An arginine on a helix of the target lay at the centre of the binding site, offering both a charged tip for salt bridges and a long stem for nonpolar contact. The target was the ribosome maturation factor RimP N-terminal domain-containing protein from an Armatimonadota bacterium, and the binder was a nanobody. All structures and binding outcomes here were computed, and none was tested by experiment.

Target: MKQRRRLLHQRLEELAKVAKRICPEAEISFDLNRVEEIDAWLQVIVPDGKEEEVHDALRPLSEDIHQRDNLWIGLRILERSEVKDFELAGKERGG

Starting nanobody: QVQLQESGGGLVQPGGSLRLSCAASGSLFGIVEMGWYRQDPGKGRELVALILSTGVPVYAGSVKGRFTISRDNAKNTVYLEMSSLKPEDTAVYYCNAIRELTLEEELSFWGQGTQVTVSS

A model of the two together, with the target as the first chain:
């Protein structure tokens, strides 16, 4: 349990570092609230037009983490305009 | 100390191919990532591709499907196979290695760069 949570945090940090290498403007947050089969979420807010690039870059790494460590980290890559729309539509949390 | 020696740059026509090599030497303990960045006069230095110690590659969107990064662990050498080259790929390409000191601290090592020019 303690070792699994420490590993989870380490893998989140690794994903965040890669996201920033692809997109230095990325805004990163972790959601450690477990929901169903997902151990944690990595949320990445990127400039418009960058979502697909960042998601495609991170997907193989998240899949490798799942295969190697049996950790399921969800990826939520949002464009900045998308976040603004959610805030205007009543503050529903994205993902 | 980590030394990175790049080679393989040059002049190539659009649609052509090049293979860049980066040989790492010195004290290589704790290296968790190696990769390629590029810089042209109109932009800052940007990621091209990196490969993690696990062997998982990561690519910038502009090169995905055209470039392949690989690693020869026995030689401590990372390769960038570049194909379908375009004029916008013209840049100085830098090899990079990352040593992880702690979860929150890392050191970055850079080669001197190799010029790639794609021109008709």
């Amino acid at each position: 349990m303690k070792q699994r949570r420490r590993l989870l945090h380490q893998r989140l940090e690794e994903l965040a570092k890669v996201a920033k290498r692809i997109c230095p403007e990325a805004e990163i947050s972790f959601d450690l609230n477990r929901v169903e089969e997902i151990d944690a979420w990595l949320q990445v807010i990127v400039p418009d037009g960058k979502e697909e690039e960042v998601h495609d870059a991170l997907r193989p790494l998240s899949e490798d983490i799942h295969q190697r460590d049996n950790l399921w980290i969800g990826l939520r890559i949002l464009e900045r305009s998308e976040v603004k729309d959610f805030e205007l539509a009543g503050k529903e949390r994205g993902g | 100390q980590v030394q990175l020696q790049e080679s393989g740059g040059g002049l190539v026509q659009p649609g052509g191919s090049l293979r860049l090599s980066c040989a790492a030497s010195g004290s290589l303990f704790g290296i968790v990532e190696m990769g390629w960045y590029r810089q042209d006069p109109g932009k800052g230095r940007e990621l091209v591709a990196l490969i993690l110690s696990t062997g998982v590659p990561v690519y910038a969107g502009s090169v995905k499907g055209r470039f392949t990064i690989s690693r020869d662990n026995a030689k401590n050498t990372v390769y960038l196979e570049m194909s379908s080259l375009k004029p916008e790929d013209t840049a100085v390409y830098y090899c990079n290695a990352i040593r992880e000191l702690t979860l929150e601290e890392e050191l970055s090592f850079w080669g001197q760069g190799t010029q790639v020019t794609v021109s008709s």

Residues are numbered sequentially along each chain, not by an antibody scheme. The arginine was the target's R21, which met the binder's E33, L47, L50 and E106. Nearby lay the target's charged E14 and K17 and a nonpolar patch of V18, I22, A57 and L61. Each variant was made from the running best, initially the starting design.

## Variant 1: E33D

The E33D variant was predicted to bind far less strongly than the running best. In CDR1, E33 had rested against the target's R21 and formed a salt bridge with it, whereas the variant could not be placed reliably on the target. Aspartate keeps the charge but is one methylene shorter, so reach probably mattered.

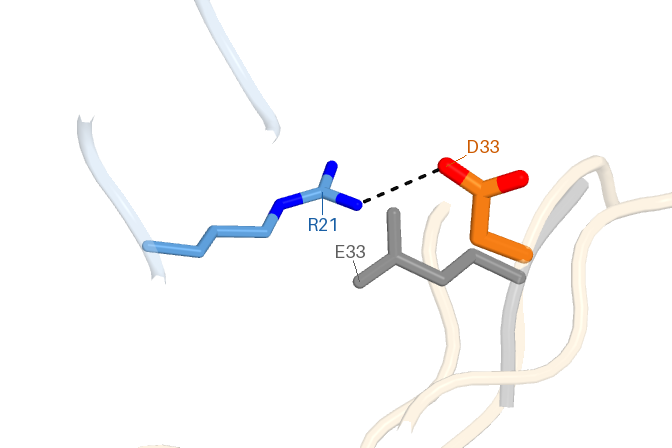
E33D beside the target's R21, with the old side chain gray, the new one orange and target residues blue. These views use one predicted model apiece and draw its polar contacts as dashes; the discussion ignores those that don't recur across predictions.

## Variant 2: V56G

V56G weakened the predicted interaction. The valine in CDR2 had lain against the target's L61 and D64, which glycine only grazed. Removing the side chain presumably uncovered nonpolar surface and may also have loosened the loop.

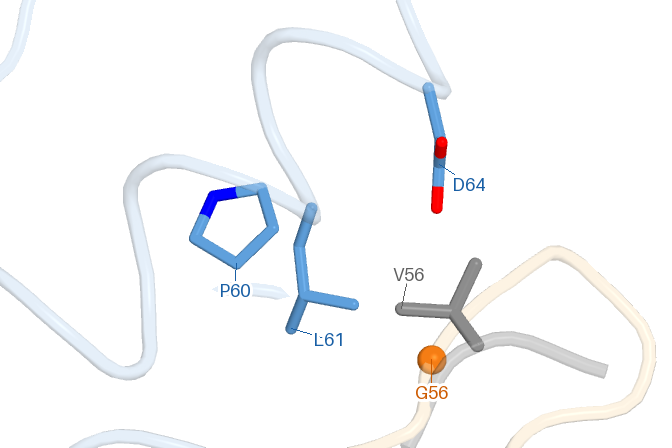
V56G with the target's P60, L61 and D64.

## Variant 3: L50W/T54E

With L50W/T54E, the modelled association was much poorer. These CDR2 positions had contacted the target's R21 and R68, respectively, and the variant found no dependable binding mode. Glutamate might in principle pair with R68, while tryptophan may have crowded R21, but the two effects could not be separated.

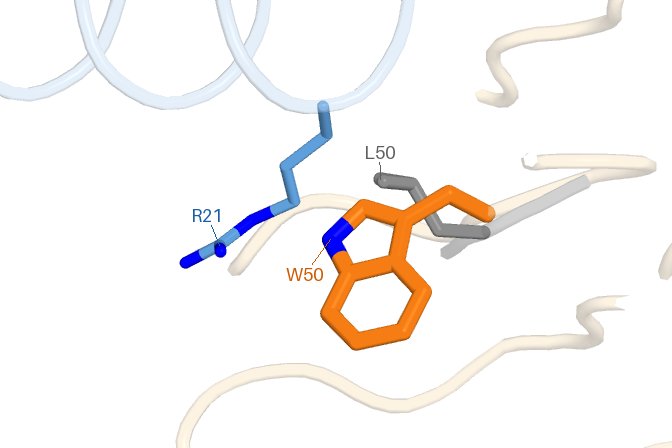
L50W near the target's R21, with the variant laid onto the earlier design's pose.

## Variant 4: E106D

The E106D variant was expected to bind far worse. From CDR3, E106 had formed salt bridges with the target's K17 and R21; with aspartate, the complex became uncertain. As at binder position 33, the right charge on a shorter arm apparently did not suffice.

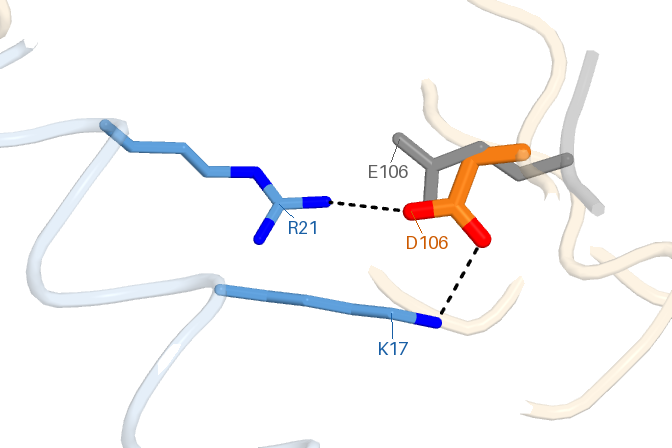
E106D with the target's K17 and R21.

## Variant 5: L52M/E100R/L107E

The L52M/E100R/L107E variant seemed, by prediction, to bind more strongly than the running best. The flexible M52 kept leucine's contact with the target's L61 and also reached V18. In CDR3, the charge reversal at position 100 exchanged a salt bridge with the target's K17 for one with E14, while the binder's E106 settled against K17. Position 107 had no lasting contact before or after.

Wider nonpolar coverage and the new pairing were both plausible contributors. All three edits were carried forward.

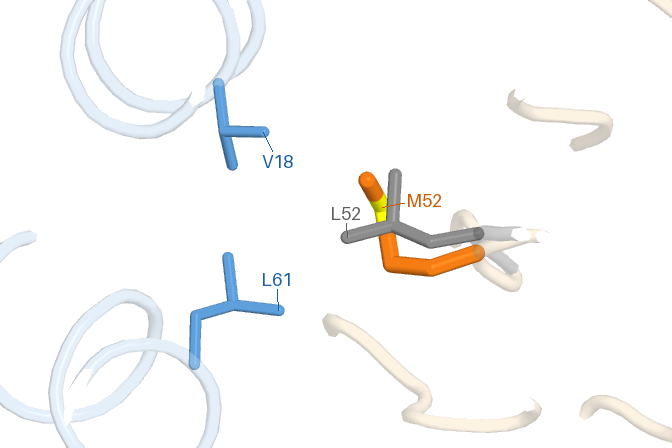
L52M with the target's V18 and L61.

## Variant 6: V58E/L103N

V58E/L103N greatly weakened the predicted interaction. In CDR2, V58 had covered the target's V18, I22 and L61. In CDR3, L103 had touched the target's Q10 and made a backbone hydrogen bond to K17. No reliable complex emerged with the polar replacements. Burying a carboxylate in a nonpolar patch is costly and offered a likely explanation, although asparagine may have shared the blame.

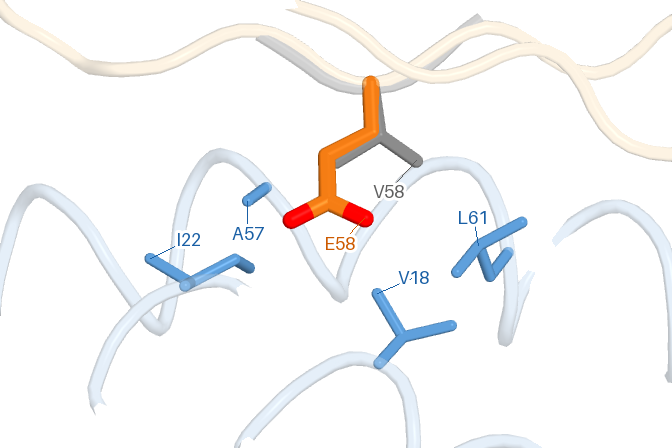
V58E among the target's V18, I22, A57 and L61, with the variant laid onto the earlier design's pose.

## Variant 7: L101I

With L101I, the nanobody was predicted to associate more readily, and the edit was kept. Neither residue at this CDR3 position touched the target consistently. The binder's L103 gained contact with the target's H9, however, while its E104 came near the like-charged E13. The β-branched isoleucine may have adjusted the loop, but these mixed changes did not clearly explain the gain.

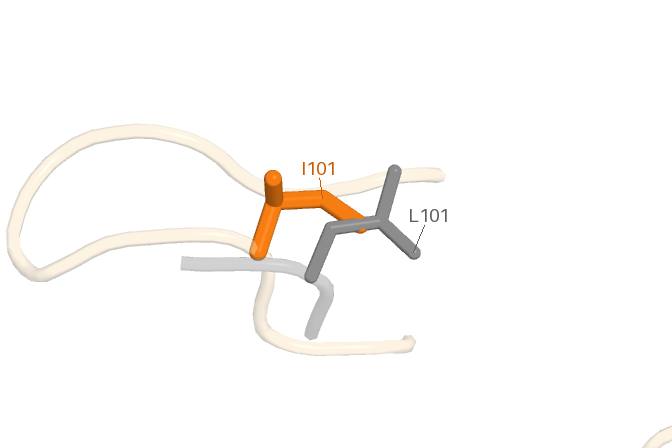
L101I, with no target residue close enough to be drawn.

## Variant 8: M34L/L103W

The M34L/L103W variant bound better in the model and became the running best. Position 34, in CDR1, made no persistent target contact with either side chain. Where L103 had touched the target's H9 and Q10, W103 lay against Q10 and made a backbone hydrogen bond to K17. The binder's R100 also ceased to sit near the target's R11, perhaps easing repulsion. Neither edit could be credited alone.

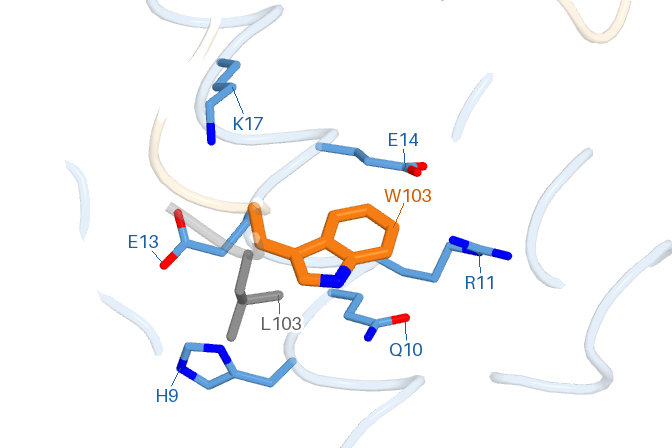
L103W with the target's H9, Q10, R11, E13, E14 and K17.

## Variant 9: R99K/W103I

The R99K/W103I variant appeared to match the running best in predicted binding, and it was not adopted. Position 99, in CDR3, stayed out of steady contact. I103 lost the backbone hydrogen bond to K17 but touched the target's H9, Q10 and E13. The binder's T54 gained a hydrogen bond to D64, and its E104 met E13. These changes may have balanced out, suggesting that position 103 did not require an aromatic ring.

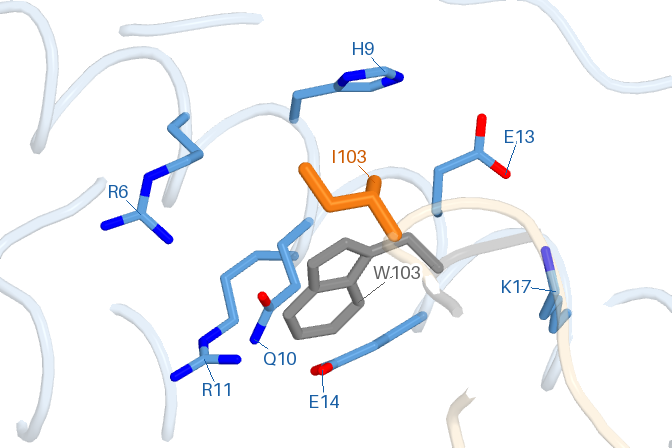
W103I with the target's R6, H9, Q10, R11, E13, E14 and K17.

## Variant 10: T54R/V56I/V58I

T54R/V56I/V58I lowered the predicted binding strength. R54 formed a salt bridge with the target's D64 but lay close to the positive R68, which threonine had also touched. I56 retained valine's contacts with P60, L61 and D64. I58 kept I22 and L61 but traded V18 for A57, and the binder's M52 lost L61. Repulsion and disturbed packing may have outweighed the new bridge.

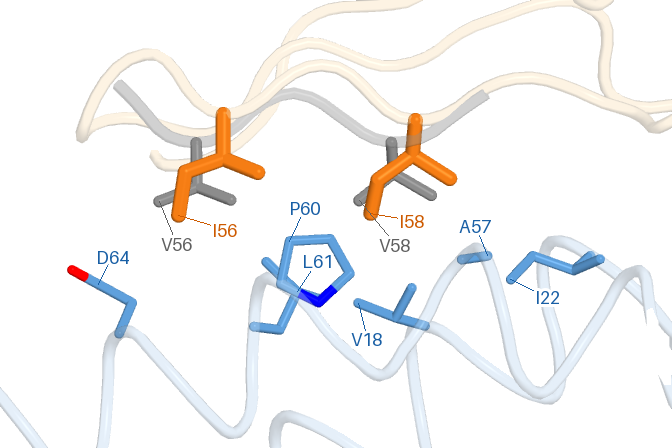
V58I and V56I with the target's V18, I22, A57, P60, L61 and D64.

## Variant 11: T54E/R100Y/E106K

For T54E/R100Y/E106K, the computed association was far weaker, with no trustworthy placement on the target. The edits replaced the threonine beside the target's R68 and removed the charges that had paired with E14 and R21. Lysine at 106 would also have faced the positive K17 and R21, a plausible but unisolated cause.

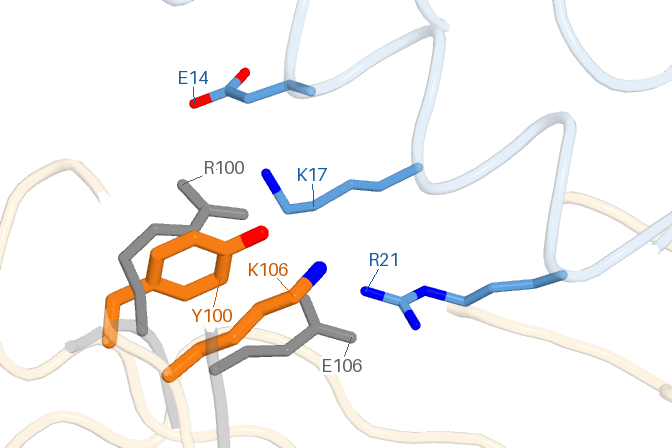
E106K and R100Y near the target's E14, K17 and R21, with the variant laid onto the earlier design's pose.

## Variant 12: L50P

The L50P variant was predicted to bind much worse. Leucine had supported the target's R21, and with proline the binding mode was unresolved. Proline offers less reach and lacks a backbone NH, so it may have both removed that support and distorted the strand leading into the CDR2 loop.

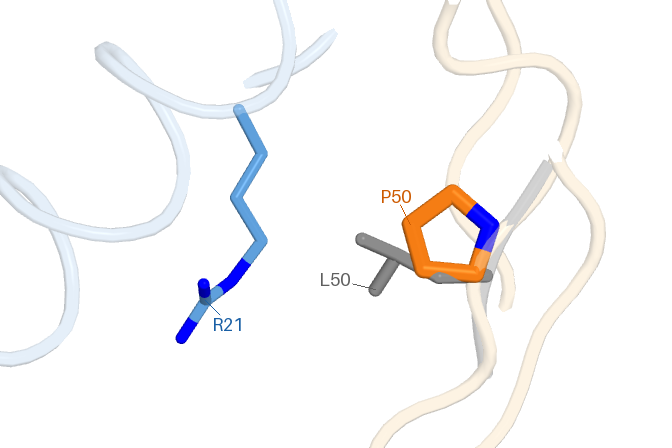
L50P near the target's R21, with the variant laid onto the earlier design's pose.

## Variant 13: E33R/Y59S

The E33R/Y59S variant seemed in the model to bind far less strongly, and it yielded no convincing complex. In CDR2, Y59 had only brushed the target's A57, whereas E33 had been salt-bridged to R21. Setting arginine against arginine was the more obvious liability, though losing the tyrosine may also have mattered.

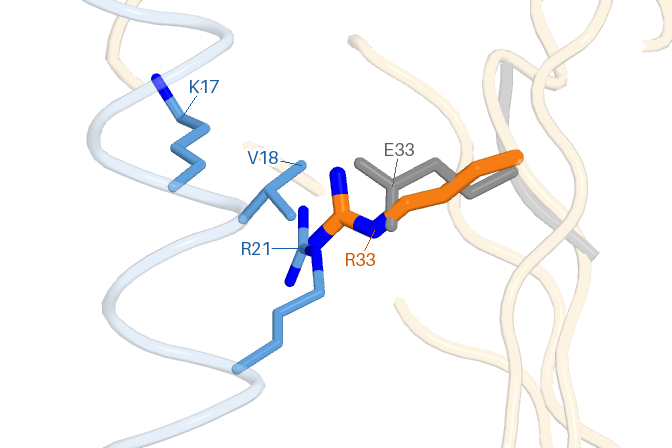
E33R near the target's K17, V18 and R21, with the variant laid onto the earlier design's pose.

## Variant 14: R100M

R100M weakened the computed interaction. Methionine, long but uncharged, gave up the salt bridge to the target's E14 and only skimmed K17. The binder gained a hydrogen bond from T54 to D64 and a salt bridge from E106 to K17, apparently too little to compensate. This single edit supported a real role for the pairing with E14.

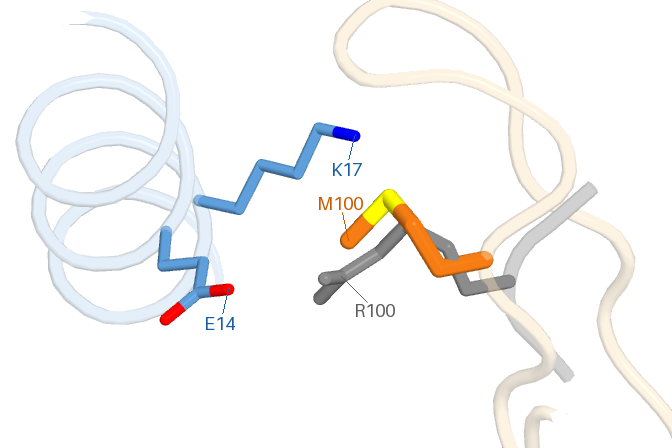
R100M with the target's E14 and K17.

## Variant 15: V56W

With V56W, the nanobody was expected to associate far less readily. Tryptophan touched the target's P60, L61 and D64 just as valine had, so the contacts did not explain the loss. Given the earlier result with glycine, the position seemed to suit a side chain of modest size.

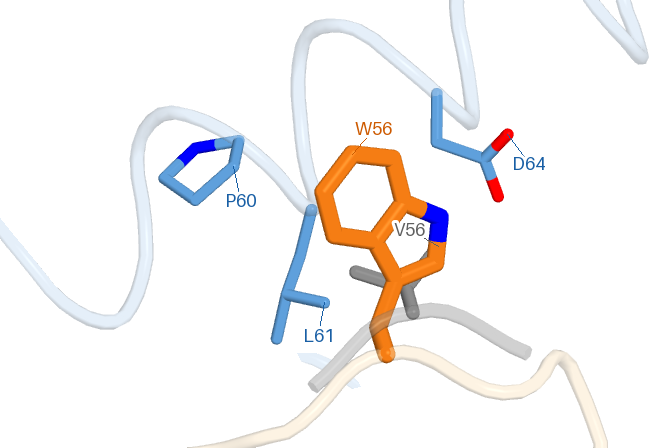
V56W with the target's P60, L61 and D64.

## Variant 16: E33R/E106R

The E33R/E106R variant bound far worse by prediction and had no well-defined position on the target. Both glutamates had formed salt bridges with the target's R21, and E106 had also leaned on K17. Reversing their charges presumably turned attraction into repulsion at the centre of the site.

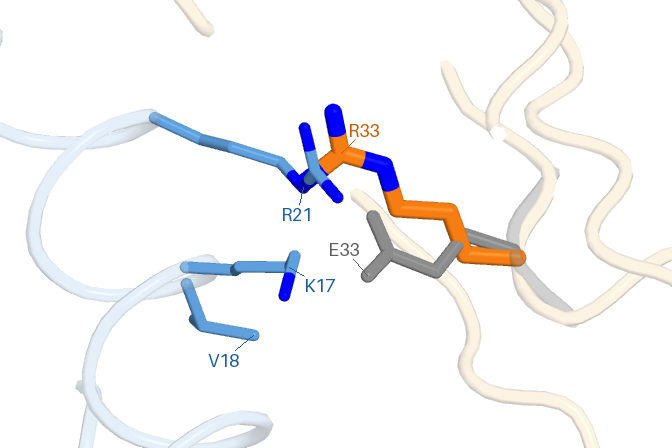
E33R near the target's K17, V18 and R21, with the variant laid onto the earlier design's pose.

## Variant 17: V56M/W103V/E106F

Predicted binding of V56M/W103V/E106F fell far below that of the running best, and no credible complex was obtained. The edits lengthened the side chain beside the target's L61, shrank the one at Q10 and removed a carboxylate paired with R21. The last change echoed the other losses at binder position 106, although its share here was unknown.

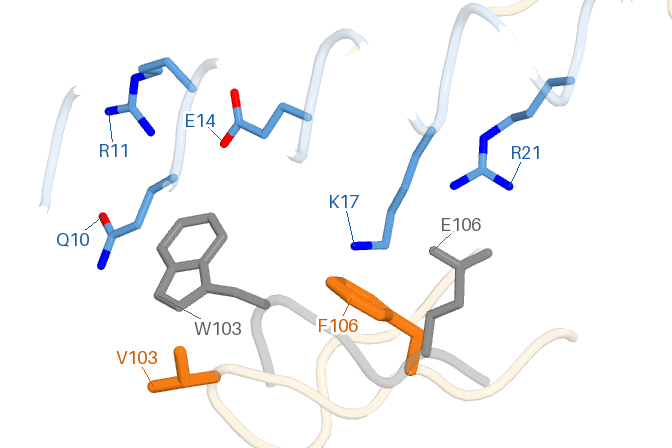
W103V and E106F near the target's Q10, R11, E14, K17 and R21, with the variant laid onto the earlier design's pose.

## Variant 18: Y59R

Y59R reduced the predicted strength of the interaction. Tyrosine had made only glancing contact with the target's A57, and arginine made none that lasted. So small a change in contacts hardly explained the outcome; the ring may instead have helped to support CDR2.

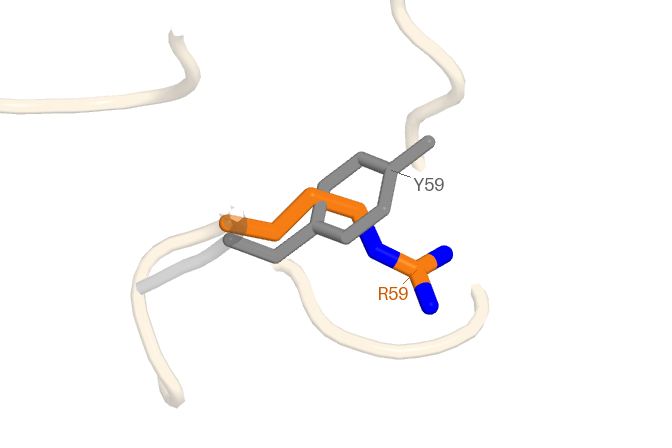
Y59R, with no target residue close enough to be drawn.

## Variant 19: V58F/Y59N

The V58F/Y59N variant was modelled as binding much worse. F58 kept the target's I22 but left V18 and L61 for E53 and A57, while N59 grazed E53 instead of A57. The binder's L47, T54 and V56 lost their contacts with R21, R68 and D64, respectively. The bulky ring may have displaced this face of the nanobody, though the loss of tyrosine could have contributed.

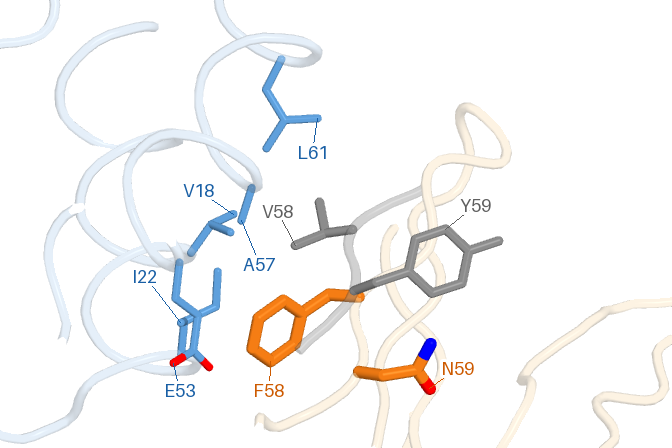
V58F and Y59N with the target's V18, I22, E53, A57 and L61.

## The final design

The overall best was variant 8, which carried M34L/L52M/E100R/L101I/L103W/L107E. It was predicted to bind far better than the starting design, through a confidently modelled interface.

Final nanobody: QVQLQESGGGLVQPGGSLRLSCAASGSLFGIVELGWYRQDPGKGRELVALIMSTGVPVYAGSVKGRFTISRDNAKNTVYLEMSSLKPEDTAVYYCNAIRRITWEEEESFWGQGTQVTVSS

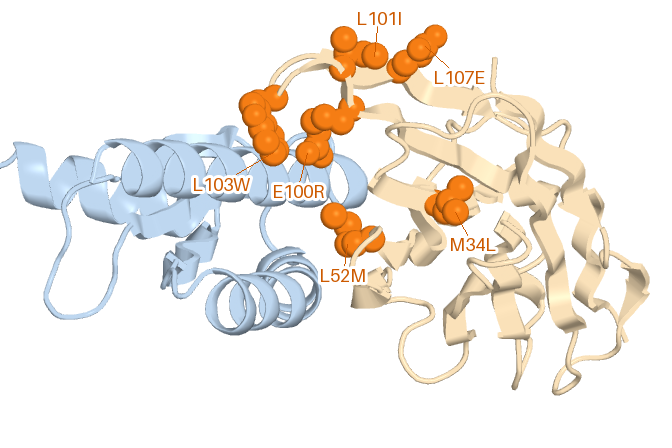
The whole final complex, with the target pale blue, the binder pale orange and the side chains that differ from the start as orange spheres.

## What the target wanted from a binder

The predictions favored surrounding the target's R21 with glutamates at binder positions 33 and 106 and with the aliphatic L47, L50 and I98. Even aspartate was a poor substitute for either glutamate. Arginine at binder position 100 was preferred to methionine, probably because it paired with the target's E14.

Over the target's V18, I22, P60 and L61, the best design placed the flexible M52 and the compact V56 and V58. Position 103 accommodated a large nonpolar residue beside the target's Q10, and tyrosine was preferred at 59. The binder's T54, against R68, and the backbone of G61, hydrogen-bonded to E53, held the margins.

The predictions argued against shortened or reversed charges facing R21, proline at binder position 50, and glycine or tryptophan at 56. Less certainly, because these came with other edits, they also disfavored tryptophan at 50, charged residues at 54, and charge or added bulk at 58.